# Nanobody variants against a Mycoplasmatota ATPase

Our target is an ATPase from Mycoplasmatota: MKQTHLKIITPSGIFLETDTDLVTLRTTEGYKGCQHGQTPFVASLVADKLFVGSDKSADQKVFDIYNGIVYVELDNTTIFTDKITEVNTKFRYSDLKSTPKS

Our starting nanobody, numbered sequentially along its chain: QVQLQESGGGLVQPGGSLRLSCAASGFTFSRRPMSWVRQAPGEGREWVSGITSDGGSTDYADSVKGRFTIARDNVKNTLYLLMDSLKSDDTAVYYCAKAHYFLYGSGRGPYYSWGQGTQVTVSS

Folding the sequences together gives this model.
């Protein structure tokens, strides 16, 4: 699987830089996946979990992101946020689906 | 083939200074976050410092913060560690490492590859 180059940027500088197969995040239009080769888009983020790596990835990282904007390009994913913290407990996107949708 | 070659180590008195260099080849250096990691005799490896691909952010272990400075030159494909106010506890083999990621506040691997290391010895 080809990768997107992810940067998560706060006012203090680059918080995270890595290559990943998937970034999953919550926008004002619902959850979106960001990956290599995707049609470019820009979206506003809402407070929720942000997942770096797919659920099957051994290296998946999970964050609480509180606001922001995501810019998705062909090979790059850039996120600007005022506040993000790493979640130390293992948490999967599938855990969110245990709550009824809508 | 990835090659990382550290240099600049040596014997120095407490309070002294050293500059470590790491020449990188075999990968696109300017696209990768990098780290310095050290290993003291009989100890595990300790992350020292990390830097983003463009040098826009840096991070340091608490034990070296304020004394060490990480820098990179993406034209020369070289990583640096400027060490000031050296203490005996800084005695170790210092390794240049090609990092999987840069994450501020979480300064550990995993790492793709390592150099052979350069010895820094601070006399007590």
């Amino acid at each position: 699987m080809k990768q997107t180059h992810l940067k998560i940027i706060t006012p203090s500088g680059i918080f995270l830089e890595t290559d990943t197969d998937l970034v999953t995040l919550r926008t004002t239009e619902g959850y979106k996946g960001c990956q290599h080769g995707q049609t470019p888009f820009v979206a506003s983020l809402v407070a929720d979990k942000l997942f770096v790596g797919s659920d099957k990835s051994a290296d998946q990282k999970v964050f609480d992101i509180y606001n922001g904007i995501v810019y998705v390009e062909l090979d790059n994913t850039t996120i600007f946020t005022d506040k993000i913290t790493e979640v130390n407990t293992k948490f999967r996107y599938s855990d969110l689906k245990s709550t009824p949708k809508s | 083939q990835v090659q990382l070659q550290e240099s600049g180590g040596g014997l120095v008195q407490p309070g002294g200074s050293l500059r470590l260099s790491c020449a990188a080849s075999g990968f696109t250096f300017s696209r990768r976050p990098m780290s310095w990691v050290r290993q003291a005799p009989g100890e595990g490896r300790e992350w020292v410092s990390g830097i983003t691909s463009d040098g826009g952010s840096t991070d340091y272990a608490d034990s070296v913060k304020g004394r060490f400075t990480i820098a990179r030159d993406n034209v020369k494909n070289t990583l640096y560690l400027l060490m000031d106010s050296l203490k005996s506890d800084d005695t170790a083999v210092y390794y240049c490492a090609k990092a999987h990621y840069f994450l501020y506040g979480s300064g550990r691997g995993p790492y793709y590859s390592w150099g052979q290391g350069t010895q820094v010895t601070v006399s007590s």

Every structure and outcome here is computed, with the effect of each substitution inferred from a modelled interface rather than measured.

## CDR1 and CDR2 around target Glu17

We begin with S53R. The binder's Ser53, in CDR2, hydrogen-bonds to target Glu17 through both backbone and side chain. The substitution is predicted to be very harmful, so the starting design remains the parent, our best so far. The variant finds no reliable binding position. Arginine complements glutamate in charge, but this site probably needs the close fit of a small hydroxyl.

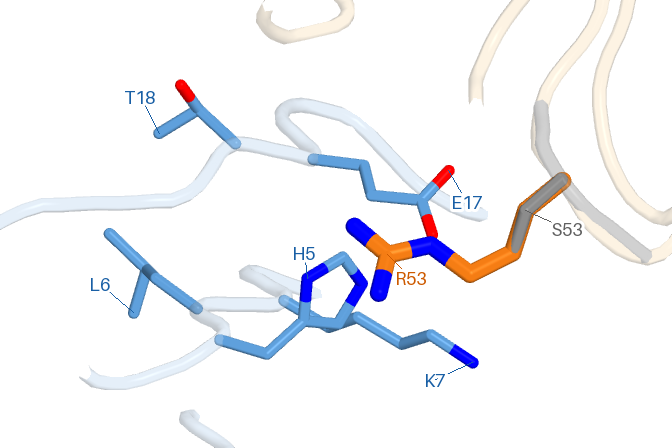
S53R laid onto the parent's pose, with the old side chain gray, the new one orange, and target His5, Leu6, Lys7, Glu17 and Thr18 blue. Each close-up shows one of several predicted models, with close polar atoms joined by dashes; the text follows the consensus of the predictions, so the two can differ.

Next is P33A, at a CDR1 proline that only grazes target Glu17. It is expected to reduce affinity sharply. Again the binder cannot be placed with confidence, which suggests that proline matters for the loop's shape.

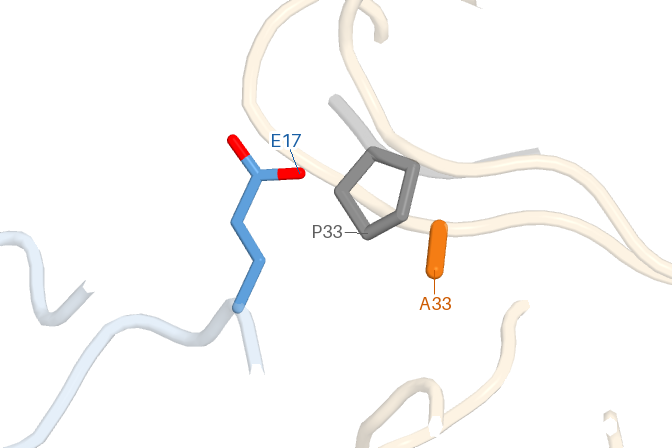
P33A beside target Glu17.

Now take D54N in CDR2, where Asp54 brushes target Lys7 and Ile14. This is predicted to be harmless, with no gain, and we keep the parent. Asparagine makes the same faint contacts, so the charge seems unimportant.

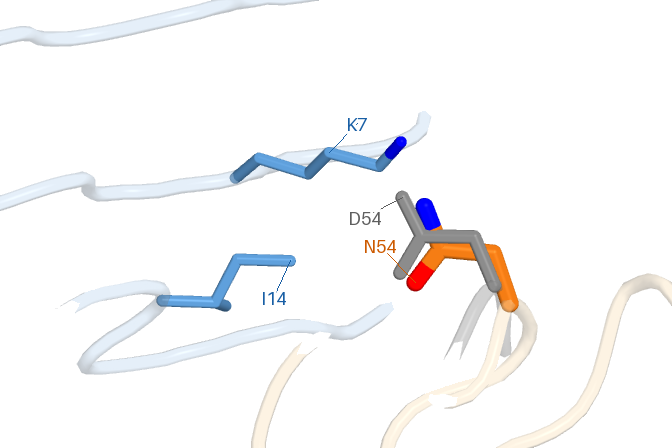
D54N with target Lys7 and Ile14.

## CDR3 against target Phe15

Round four is Y104R. The binder's Tyr104 rests against target Phe15, and their backbones share a hydrogen bond. The substitution is expected to enhance affinity and gives us a new parent. Arginine keeps both interactions, while binder Phe102 now meets target Ile14. A more flexible side chain may let the loop settle better.

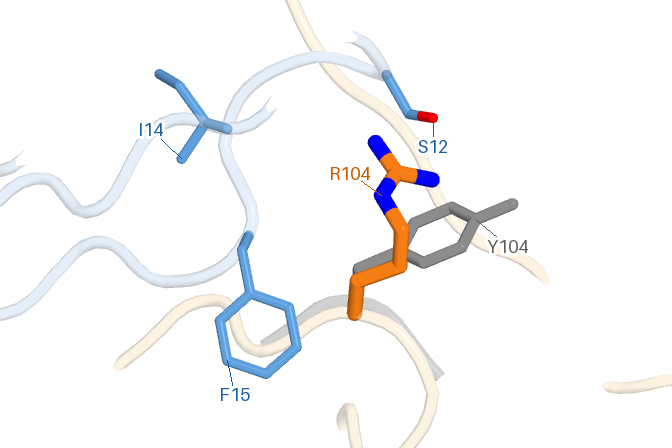
Y104R with target Ser12, Ile14 and Phe15.

What about R104L, replacing that arginine against target Phe15? Predicted affinity hardly moves, and Arg104 stays. Leucine preserves the backbone bond and the packing, though binder Phe102 leaves target Ile14. In this parent, positive charge appears dispensable here.

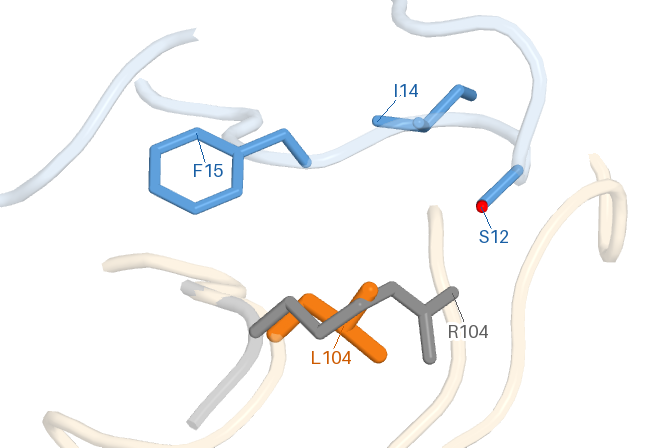
R104L with target Ser12, Ile14 and Phe15.

## Target Asp19 and Glu86

With R32Y we change a CDR1 arginine that forms a salt bridge to target Asp19. The swap is predicted to be harmless, but is not carried forward. Tyrosine scarcely reaches Asp19, so the bridge probably contributes little.

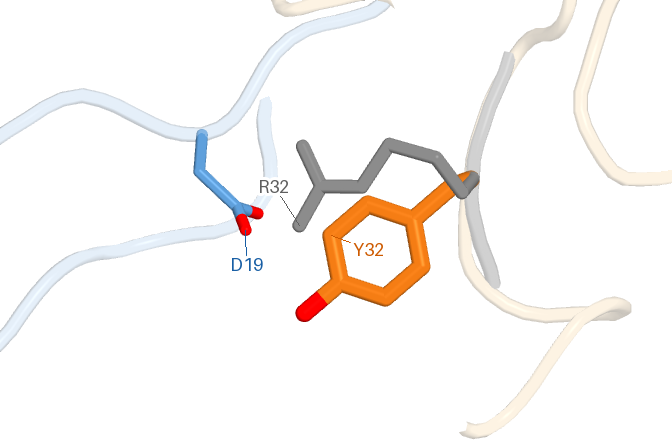
R32Y beside target Asp19.

Then comes S106Y in CDR3, where serine hydrogen-bonds to target Glu86. This one is predicted to be harmful. Tyrosine lies against target Lys90 and Phe91 instead, and binder Tyr101 loses its hydrogen bond to target Lys61. Accommodating the ring may cost more than the new packing returns.

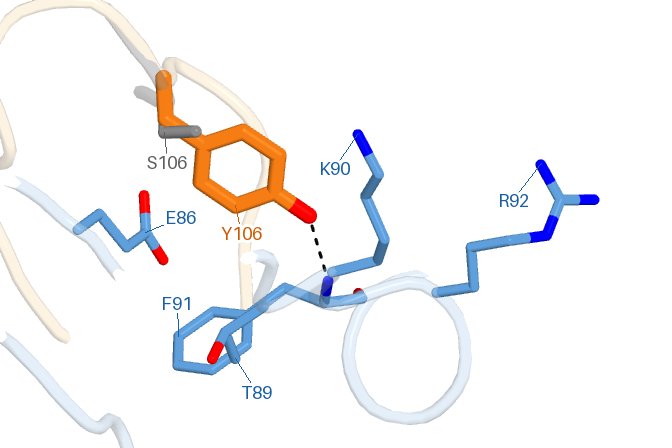
S106Y, with the parent laid onto the new pose, near target Glu86, Lys90 and Phe91.

## CDR3 along the target strand

Round eight combines H100K + F102Y. The backbone of binder His100 hydrogen-bonds to target Thr18, while binder Phe102 touches target Ile14 and pairs backbones with Glu17. Together the substitutions are predicted to be helpful, and both enter the parent.

The backbone bonds survive. Lys100 adds a salt bridge to target Asp59, and Tyr102 covers target Phe15 as well as Ile14. Binder Arg104 also gains hydrogen bonds to target Thr10 and the backbone of Gly13 and Ile14. The whole loop seems better seated, but we cannot credit either substitution alone.

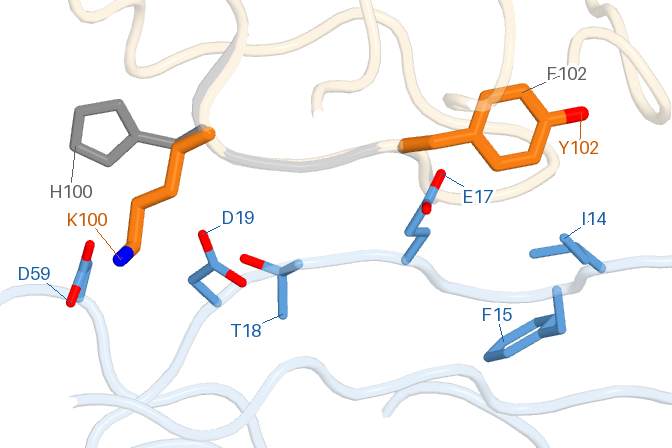
H100K + F102Y with target Ile14, Phe15, Glu17, Thr18, Asp19 and Asp59.

Y102I replaces the ring lying on target Ile14 and Phe15 with a branched aliphatic group. It is expected to reduce affinity greatly. The backbone bond to target Glu17 persists, but that packing disappears, as do binder Arg104's bonds to target Thr10 and Gly13. New contacts from binder Pro33 and Lys100 do not compensate. A broad aromatic face is probably what this site needs.

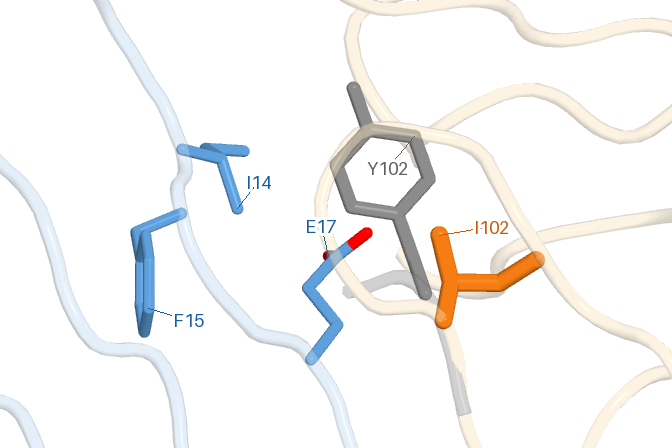
Y102I with target Ile14, Phe15 and Glu17.

## The target loop from Thr10 to Ile14

Back in CDR2, consider S57R. Ser57 sits against target Ile14 and hydrogen-bonds to its backbone. The change is predicted to be very harmful. Arginine instead reaches target Gly13 and the backbone of Ser12, apparently a poor exchange for serine's short, well-placed link.

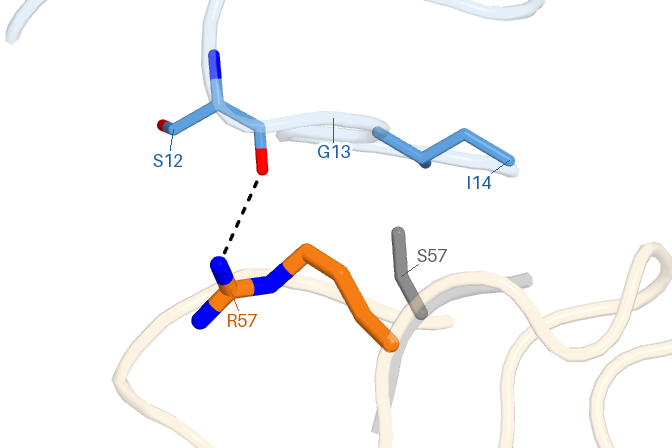
S57R with target Ser12, Gly13 and Ile14.

R104V revisits the binder arginine, which now bonds to target Thr10, Gly13 and Ile14 besides engaging Phe15. Valine is expected to reduce affinity. It retains only the Phe15 interactions. Since leucine is tolerated in the earlier parent, the cost may come from losing the newer hydrogen bonds, or from valine's shorter, beta-branched shape.

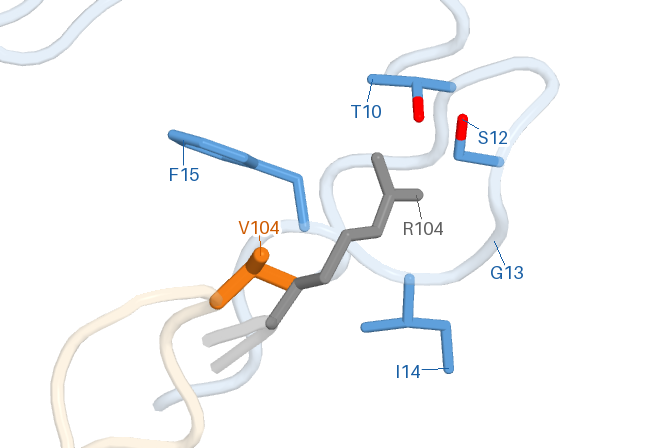
R104V with target Thr10, Ser12, Gly13, Ile14 and Phe15.

## Target Glu17, Asp59 and Lys61

Round twelve is S53K + K100Y. Binder Ser53 hydrogen-bonds to target Glu17, and binder Lys100 links to target Thr18 and Asp59. The pair is predicted to be severely harmful. Lys53 keeps the backbone bond but loses the side-chain one, Tyr100 merely skims Thr18, and binder Asp54 ends up near the like-charged Glu17. Either substitution could be responsible, although S53R also argues against a long residue at 53.

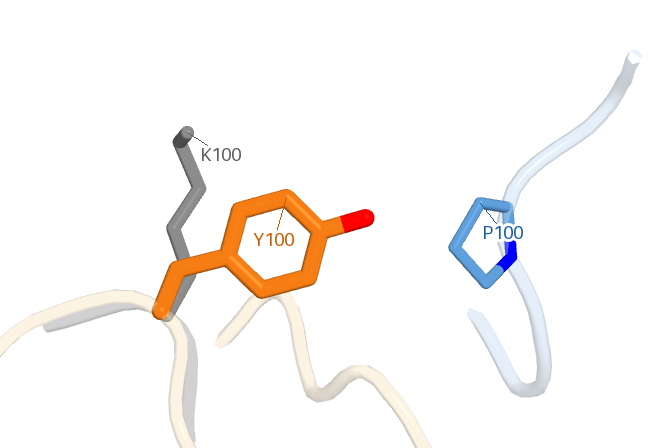
K100Y, with the parent laid onto the new pose, beside the target's Pro100.

R108K alters a CDR3 arginine lying near another positive charge, target Lys61. It is predicted to be harmless, and the parent stands. Lysine makes no lasting target contact, suggesting that this position contributes little in this parent.

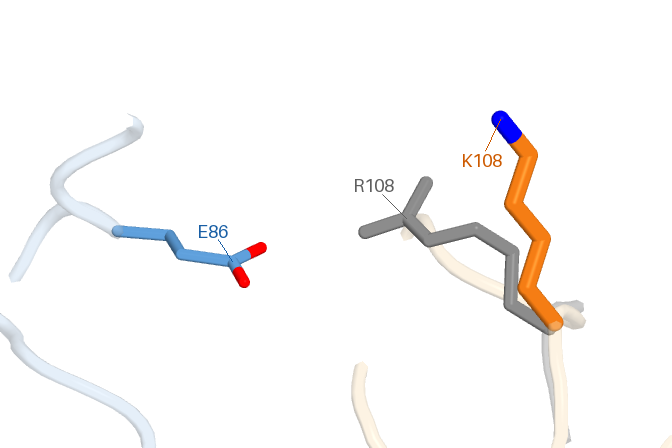
R108K with target Glu86.

Farther along CDR3 we have P110E, at a proline in only glancing contact with target Asp59. This is expected to enhance affinity substantially, and the variant becomes the parent. Yet Glu110 sits near the like-charged Asp59, binder Lys100 loses its salt bridge, and binder Tyr101 and Arg104 let go of target Leu16 and Gly13, respectively. The contacts do not explain the gain. Perhaps removing proline frees the loop's backbone.

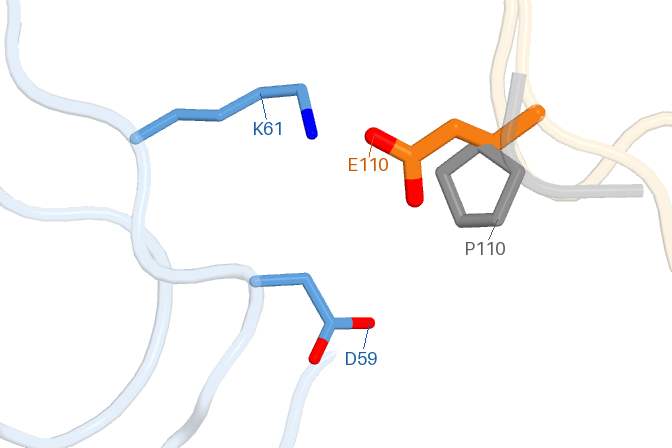
P110E with target Asp59 and Lys61.

## The surface around target Leu16

L103I changes only a side chain's branching. Binder Leu103 nestles among target Phe15, Leu16, Lys61 and Phe63. The substitution is predicted to be harmful. Isoleucine no longer reaches Phe63, and a new salt bridge from binder Glu110 to target Lys61 does not make up the difference. Leucine's shape probably fills this hydrophobic patch better.

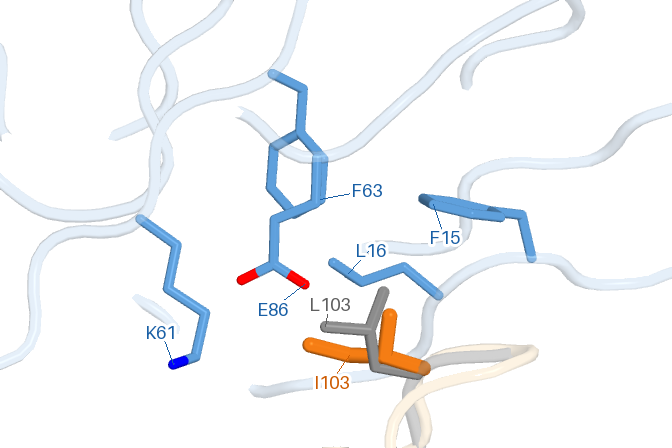
L103I with target Phe15, Leu16, Lys61, Phe63 and Glu86.

In P33I + Y101R, we replace the binder proline that grazes target Glu17 and the tyrosine resting on target Thr18 and Lys61. The combination is expected to reduce affinity sharply, so we keep the parent. Ile33 presses against Glu17. Arg101 adds contact with target Leu16 and a salt bridge to Asp59, but lies near the positive Lys61, and binder Arg108 loses a salt bridge to target Glu86. Repulsion or an altered CDR1 shape could be the cause, and this round cannot separate them.

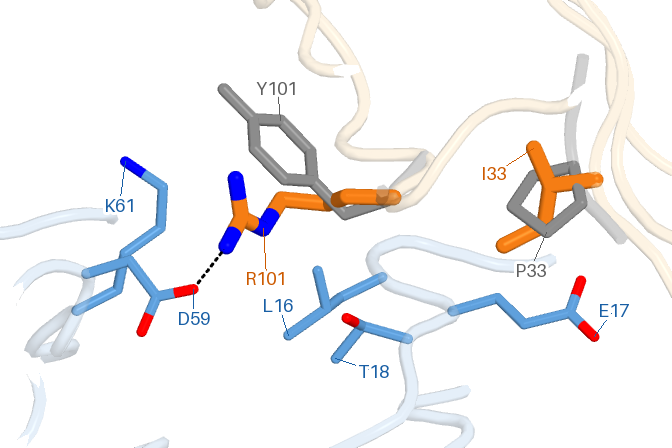
P33I + Y101R with target Leu16, Glu17, Thr18, Asp59 and Lys61.

## What this target wants

The top-ranked variant carries H100K + F102Y + Y104R + P110E. Its interface is modelled with confidence, and its predicted affinity is far better than that of the start.

Its sequence is: QVQLQESGGGLVQPGGSLRLSCAASGFTFSRRPMSWVRQAPGEGREWVSGITSDGGSTDYADSVKGRFTIARDNVKNTLYLLMDSLKSDDTAVYYCAKAKYYLRGSGRGEYYSWGQGTQVTVSS

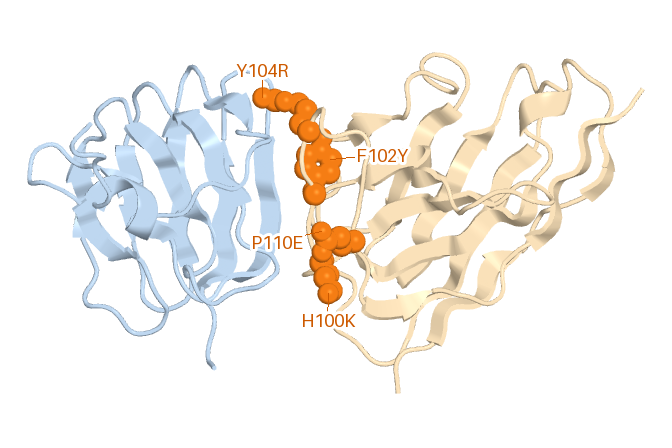
The final complex, with the target pale blue, the binder pale orange, and side chains that differ from the start as orange spheres.

The predictions favor a CDR3 whose backbone pairs with the target strand at Phe15 and Glu17. Along that loop, they favor an aromatic ring at 102 and leucine at 103, reaching target Phe63. Arginine suits 104, where leucine matches it in an earlier parent but tyrosine and valine fall short. Lys100 and Tyr101 are reasonable to keep, though neither is tested alone. At 110, glutamate is strongly preferred to proline, for reasons that remain unclear.

Elsewhere on the binder, the predictions favor proline at 33 and small serines at 53 and 57, hydrogen-bonded to target Glu17 and Ile14. Positions 32, 54 and 108 each tolerate the substitution tried. Long, positive side chains at 53 or 57 and a bulky ring at 106 are disfavored. On this surface, fit and short hydrogen bonds appear to be better guides to predicted affinity than charge pairing alone.